# Tuning a minibinder against RuvC

The target is the crossover junction endodeoxyribonuclease RuvC from Actinomycetota.

Target sequence: MTVRLSLHFNQVLVLGVDPGLARTGYAVVSRGNPHRVVAMGVISTPVKWPLENRLQELAGDLSDVIRRHQPGALALEKVYIKGNRSAASAVERATGVAMLTAAEAGIPVREYIPSTIKKVVTGDGRATKEAVQRSLWKTLKLSENGLPHDAFDAVAVAICHLQHLHLEIVP

Starting binder: MIKRKSLKKLMKKLNKILEEDDASGLTEVYNDDDSDDEESIKNELFYLARMVKKLIKNNQLEKAKPVLKNVSEEILKEIFKEMKQ

All structures here are computer models, and their binding effects are predicted, not measured.

## 1. A23P

How would you describe the impact of A23P on binding? Negative, the prediction says. In a binder loop, A23 grazes the target's S44 and P46, while proline finds no lasting contact. Binder D22 gains contact with target P46, but proline's rigid backbone may suit this loop poorly. The starting design remains the running best.

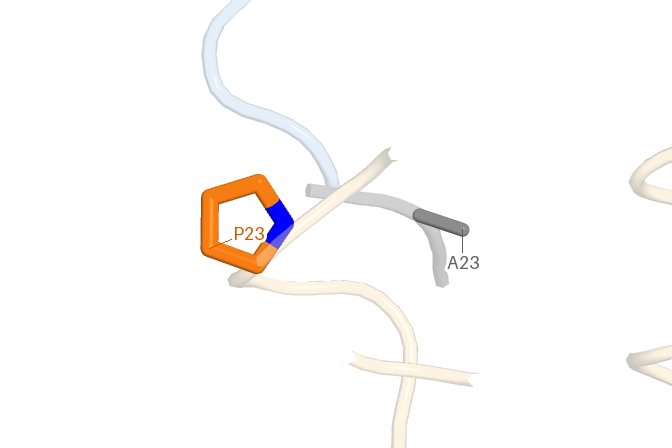
A23P, with the old side chain gray and the new one orange; no target residue, otherwise blue, is near enough to draw. Dashes in these pictures mark polar contacts in a single prediction; only those that persist from model to model count as bonds in the text.

## 2. L26I

How does L26I affect the thermodynamic favourability of binding? It is predicted to go up. On the binder's strand, leucine only brushes target Y26 and V42, whereas isoleucine nestles against target Y26 and I43. Binder D22 and S24 also gain contact with target P46. Isoleucine branches near the backbone, which probably suits a strand. This mutant becomes the running best.

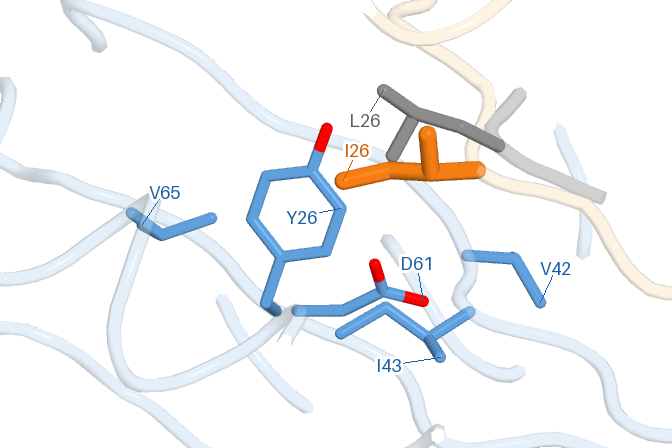
L26I near target Y26, V42, I43, D61 and V65.

## 3. V29Y

Does V29Y hurt binding? No, it is predicted to help. Both residues form a backbone hydrogen bond with target M40 and touch L147 and P148 in a target loop. Tyrosine leans on target G41 in place of M40, while binder Y30 loses target M40 and L142. The broad ring may cover this nonpolar patch better. The mutation is kept.

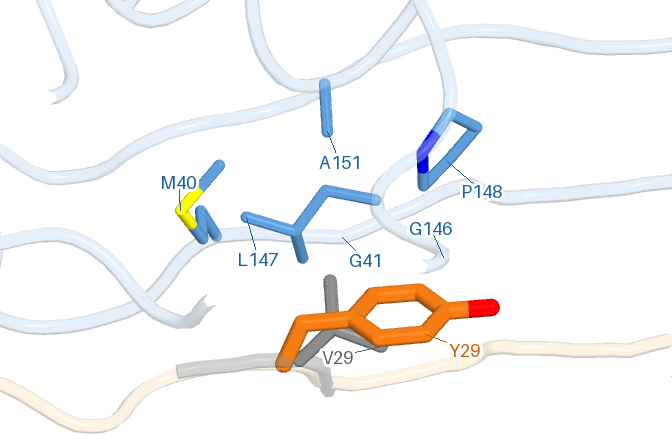
V29Y beside target M40, G41, L147 and P148.

## 4. G25T+E28F+Q85R

What's the binding outcome of G25T+E28F+Q85R? A predicted improvement. Binder T25 keeps glycine's backbone pairing with target S44, though other hydrogen bonds nearby disappear. F28 rests on target A39, which glutamate only skimmed, and the binder's last residue, now arginine, gains a backbone hydrogen bond to target R67. Threonine and phenylalanine both suit strands, but no mutation can be credited individually. All three join the running best.

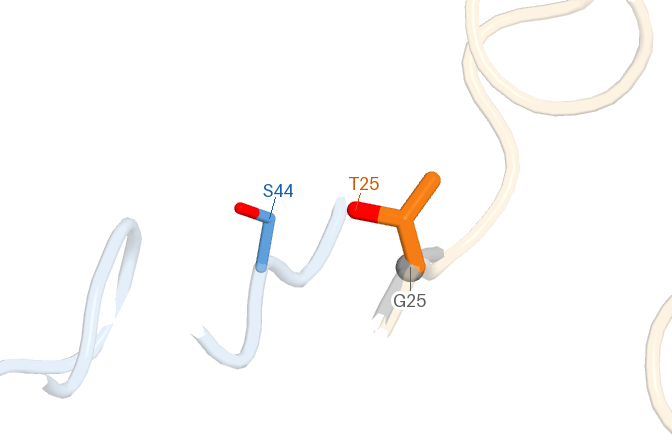
G25T opposite target S44.

## 5. K42S

How would you describe the impact of K42S on binding? Negligible, most likely. In the binder's second helix, serine hydrogen-bonds to target R68, which lysine hardly reached. However, binder E39 loses its salt bridge to that arginine, so gain and loss may cancel. Lysine stays.

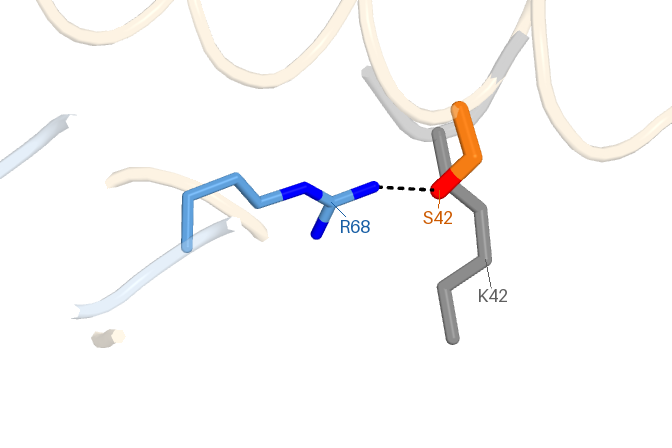
K42S beside target R68.

## 6. N31G+D32N+M51L

How does N31G+D32N+M51L affect the favourability of binding? It is essentially unaffected in the model. Binder loop residue G31 gains backbone hydrogen bonds with target V37 and S143, yet these bring no evident benefit. Position 32 remains at the fringe, and helical position 51 has no stable target contact either way. None is kept.

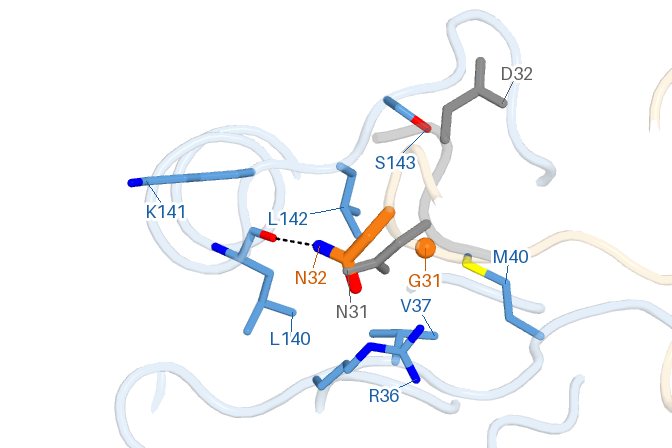
N31G+D32N near target R36, V37, L140 and S143.

## 7. K54F

Does K54F hurt binding? Yes, the predicted loss is large. From the binder's second helix, K54 forms salt bridges with E57 and D61 on a target helix. Phenylalanine hardly meets either and cannot offset their negative charge, which probably outweighs a new bridge from binder R50 to target D61. The mutant is dropped.

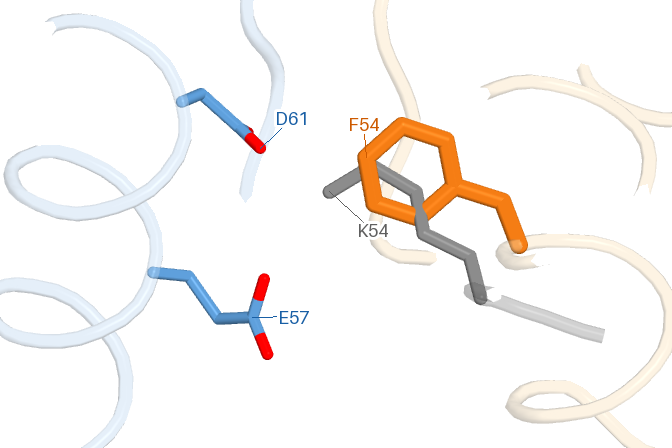
K54F facing target E57 and D61.

## 8. S24G+T27Y+Y47H

What's the binding outcome of S24G+T27Y+Y47H? A steep predicted reduction. The binder shifts position. Its residue 24 loses contact with target W49 and a hydrogen bond to E57, and residue 27 loses its backbone pairing with target V42. H47 gives up tyrosine's snug fit against target Y26 and V65 and its hydrogen bond to H69. With strand and helix both disturbed, blame cannot be divided. The running best stands.

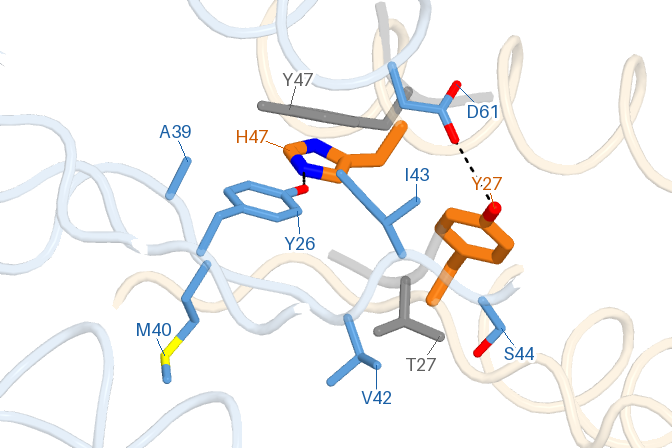
T27Y+Y47H near target Y26, A39, V42 and I43.

## 9. D22G+T27S+D32N

How would you describe the impact of D22G+T27S+D32N on binding? Most likely negligible. Binder S27 preserves threonine's hydrogen bonds with target Y26 and V42, plausibly because it keeps a small side chain with a hydroxyl. Binder loop positions 22 and 32 contribute little contact before or after. These mutations are set aside.

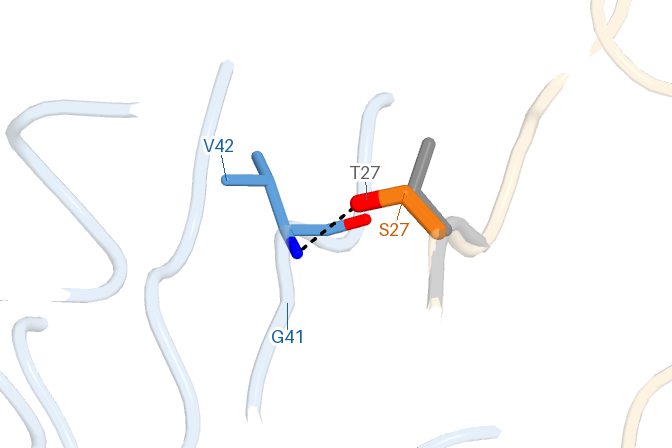
T27S beside target G41 and V42.

## 10. D22G

How does D22G alone affect the favourability of binding? The prediction is about the same. Aspartate and glycine both just skirt the target loop at P46, K48 and W49, so the binder's negative charge here seems dispensable. The running best is unchanged.

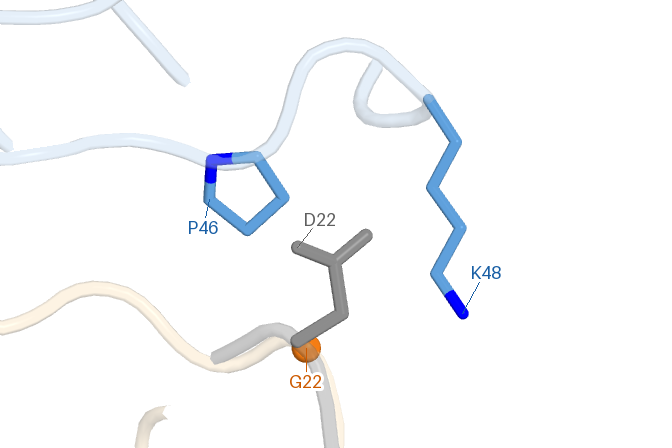
D22G near target P46 and K48.

## 11. R50Y

Does R50Y hurt binding? Yes, according to the model. Binder R50, in the second helix, forms a salt bridge with target D64, despite lying near the positive R67. Tyrosine touches and hydrogen-bonds to target D61 and D64, but neutral bonds probably serve this acidic patch less well. Binder E39 and N43 also lose their hold on target R68. Arginine stays.

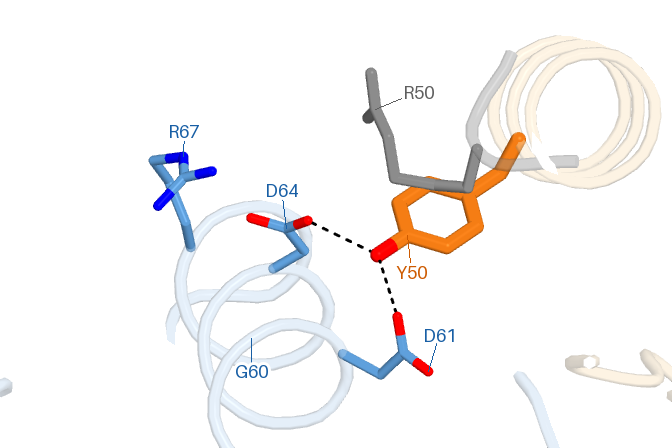
R50Y facing target D61, D64 and R67.

## 12. F46Y

What's the binding outcome of F46Y? No meaningful predicted shift. Either ring on the binder's helix lies against target D64 and R68. The added hydroxyl hydrogen-bonds to target R67 and the D64 backbone, while binder Y47 loses contact with target Y26. Such bonds may merely replace bonds to water. Phenylalanine remains.

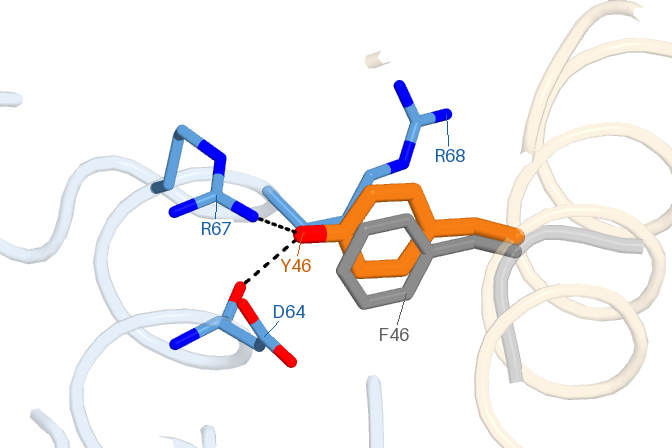
F46Y against target D64, R67 and R68.

## 13. F28L

How would you describe the impact of F28L on binding? Negligible, most likely. Leucine sits against target A39 just as phenylalanine does, suggesting that this binder strand position needs no aromatic ring. The running best keeps F28.

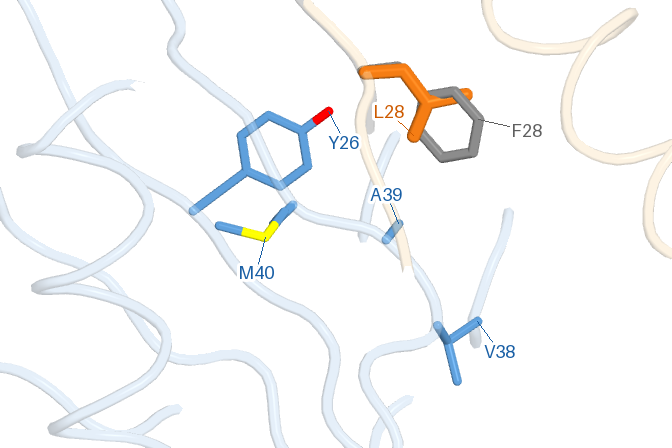
F28L near target Y26, V38, A39 and M40.

## 14. I26L+T27S+Y29V

How does I26L+T27S+Y29V affect the favourability of binding? It is predicted to go down. Binder positions 26 and 27 retain their contacts, but V29 loses the tyrosine's reach to target G41 and P148. Since T27S appeared in a neutral mutant, undoing the earlier gains at 26 and 29 is the likelier cause, though their shares are unknown. The mutant is discarded.

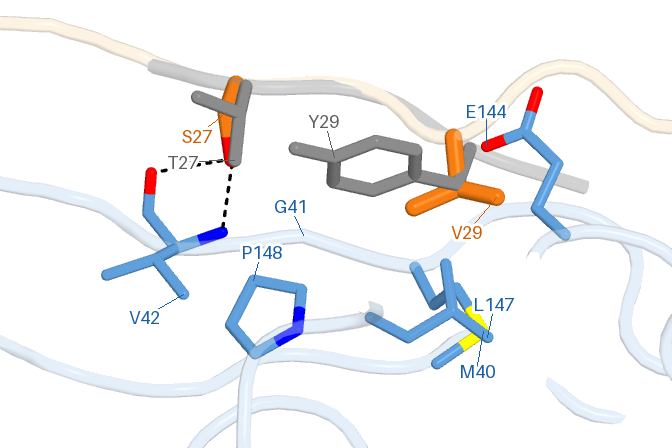
Y29V+T27S near target M40, G41, V42, L147 and P148.

## 15. D22L

Does D22L hurt binding? Yes, it is predicted to. Leucine only grazes target P46, whereas aspartate also approached K48 and W49. Because glycine is tolerated at this binder position, the cost may come from an exposed greasy side chain, but the contacts do not settle it. Aspartate stays.

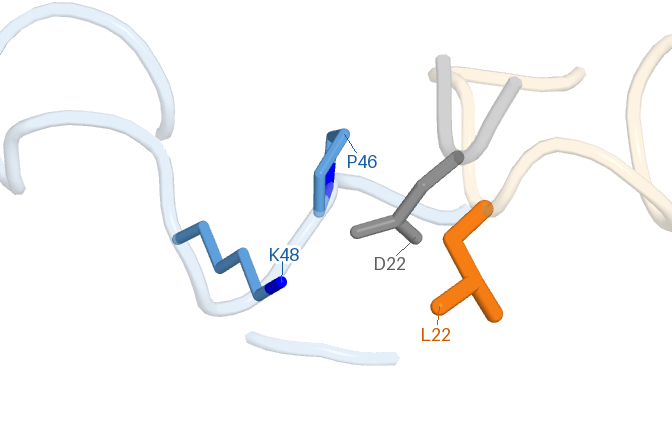
D22L near target P46 and K48.

## What the predictions favor

The best design comes from mutant 4 and carries G25T+L26I+E28F+V29Y+Q85R. Its modelled interface is confident, and it is predicted to bind far better than the start.

Final binder: MIKRKSLKKLMKKLNKILEEDDASTITFYYNDDDSDDEESIKNELFYLARMVKKLIKNNQLEKAKPVLKNVSEEILKEIFKEMKR

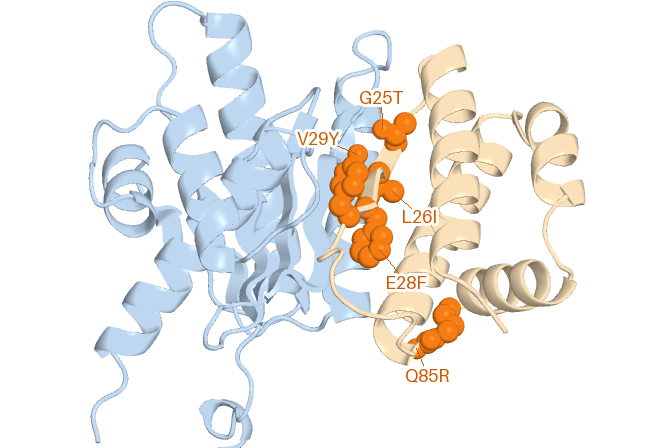
The final complex, with the target pale blue, the binder pale orange and side chains that differ from the start as orange spheres.

The predictions favor a binder strand, positions 25 to 29, whose backbone pairs with target M40, V42 and S44. It does best with isoleucine at 26, against target Y26 and I43, and tyrosine at 29, over target G41, L147 and P148. Threonine or serine appears to suit 27, and phenylalanine or leucine suits 28.

On the binder's helix, they favor positive K54 and R50 facing the target's acidic E57, D61 and D64, with either phenylalanine or tyrosine at 46. Binder S24, T27 and Y47 are worth preserving, although their large loss is seen only when they change together.

The models argue against aromatic replacements at binder positions 50 and 54, and against proline at 23 or leucine at 22. Extra hydrogen bonds around binder positions 31, 42 and 46 bring no predicted gain.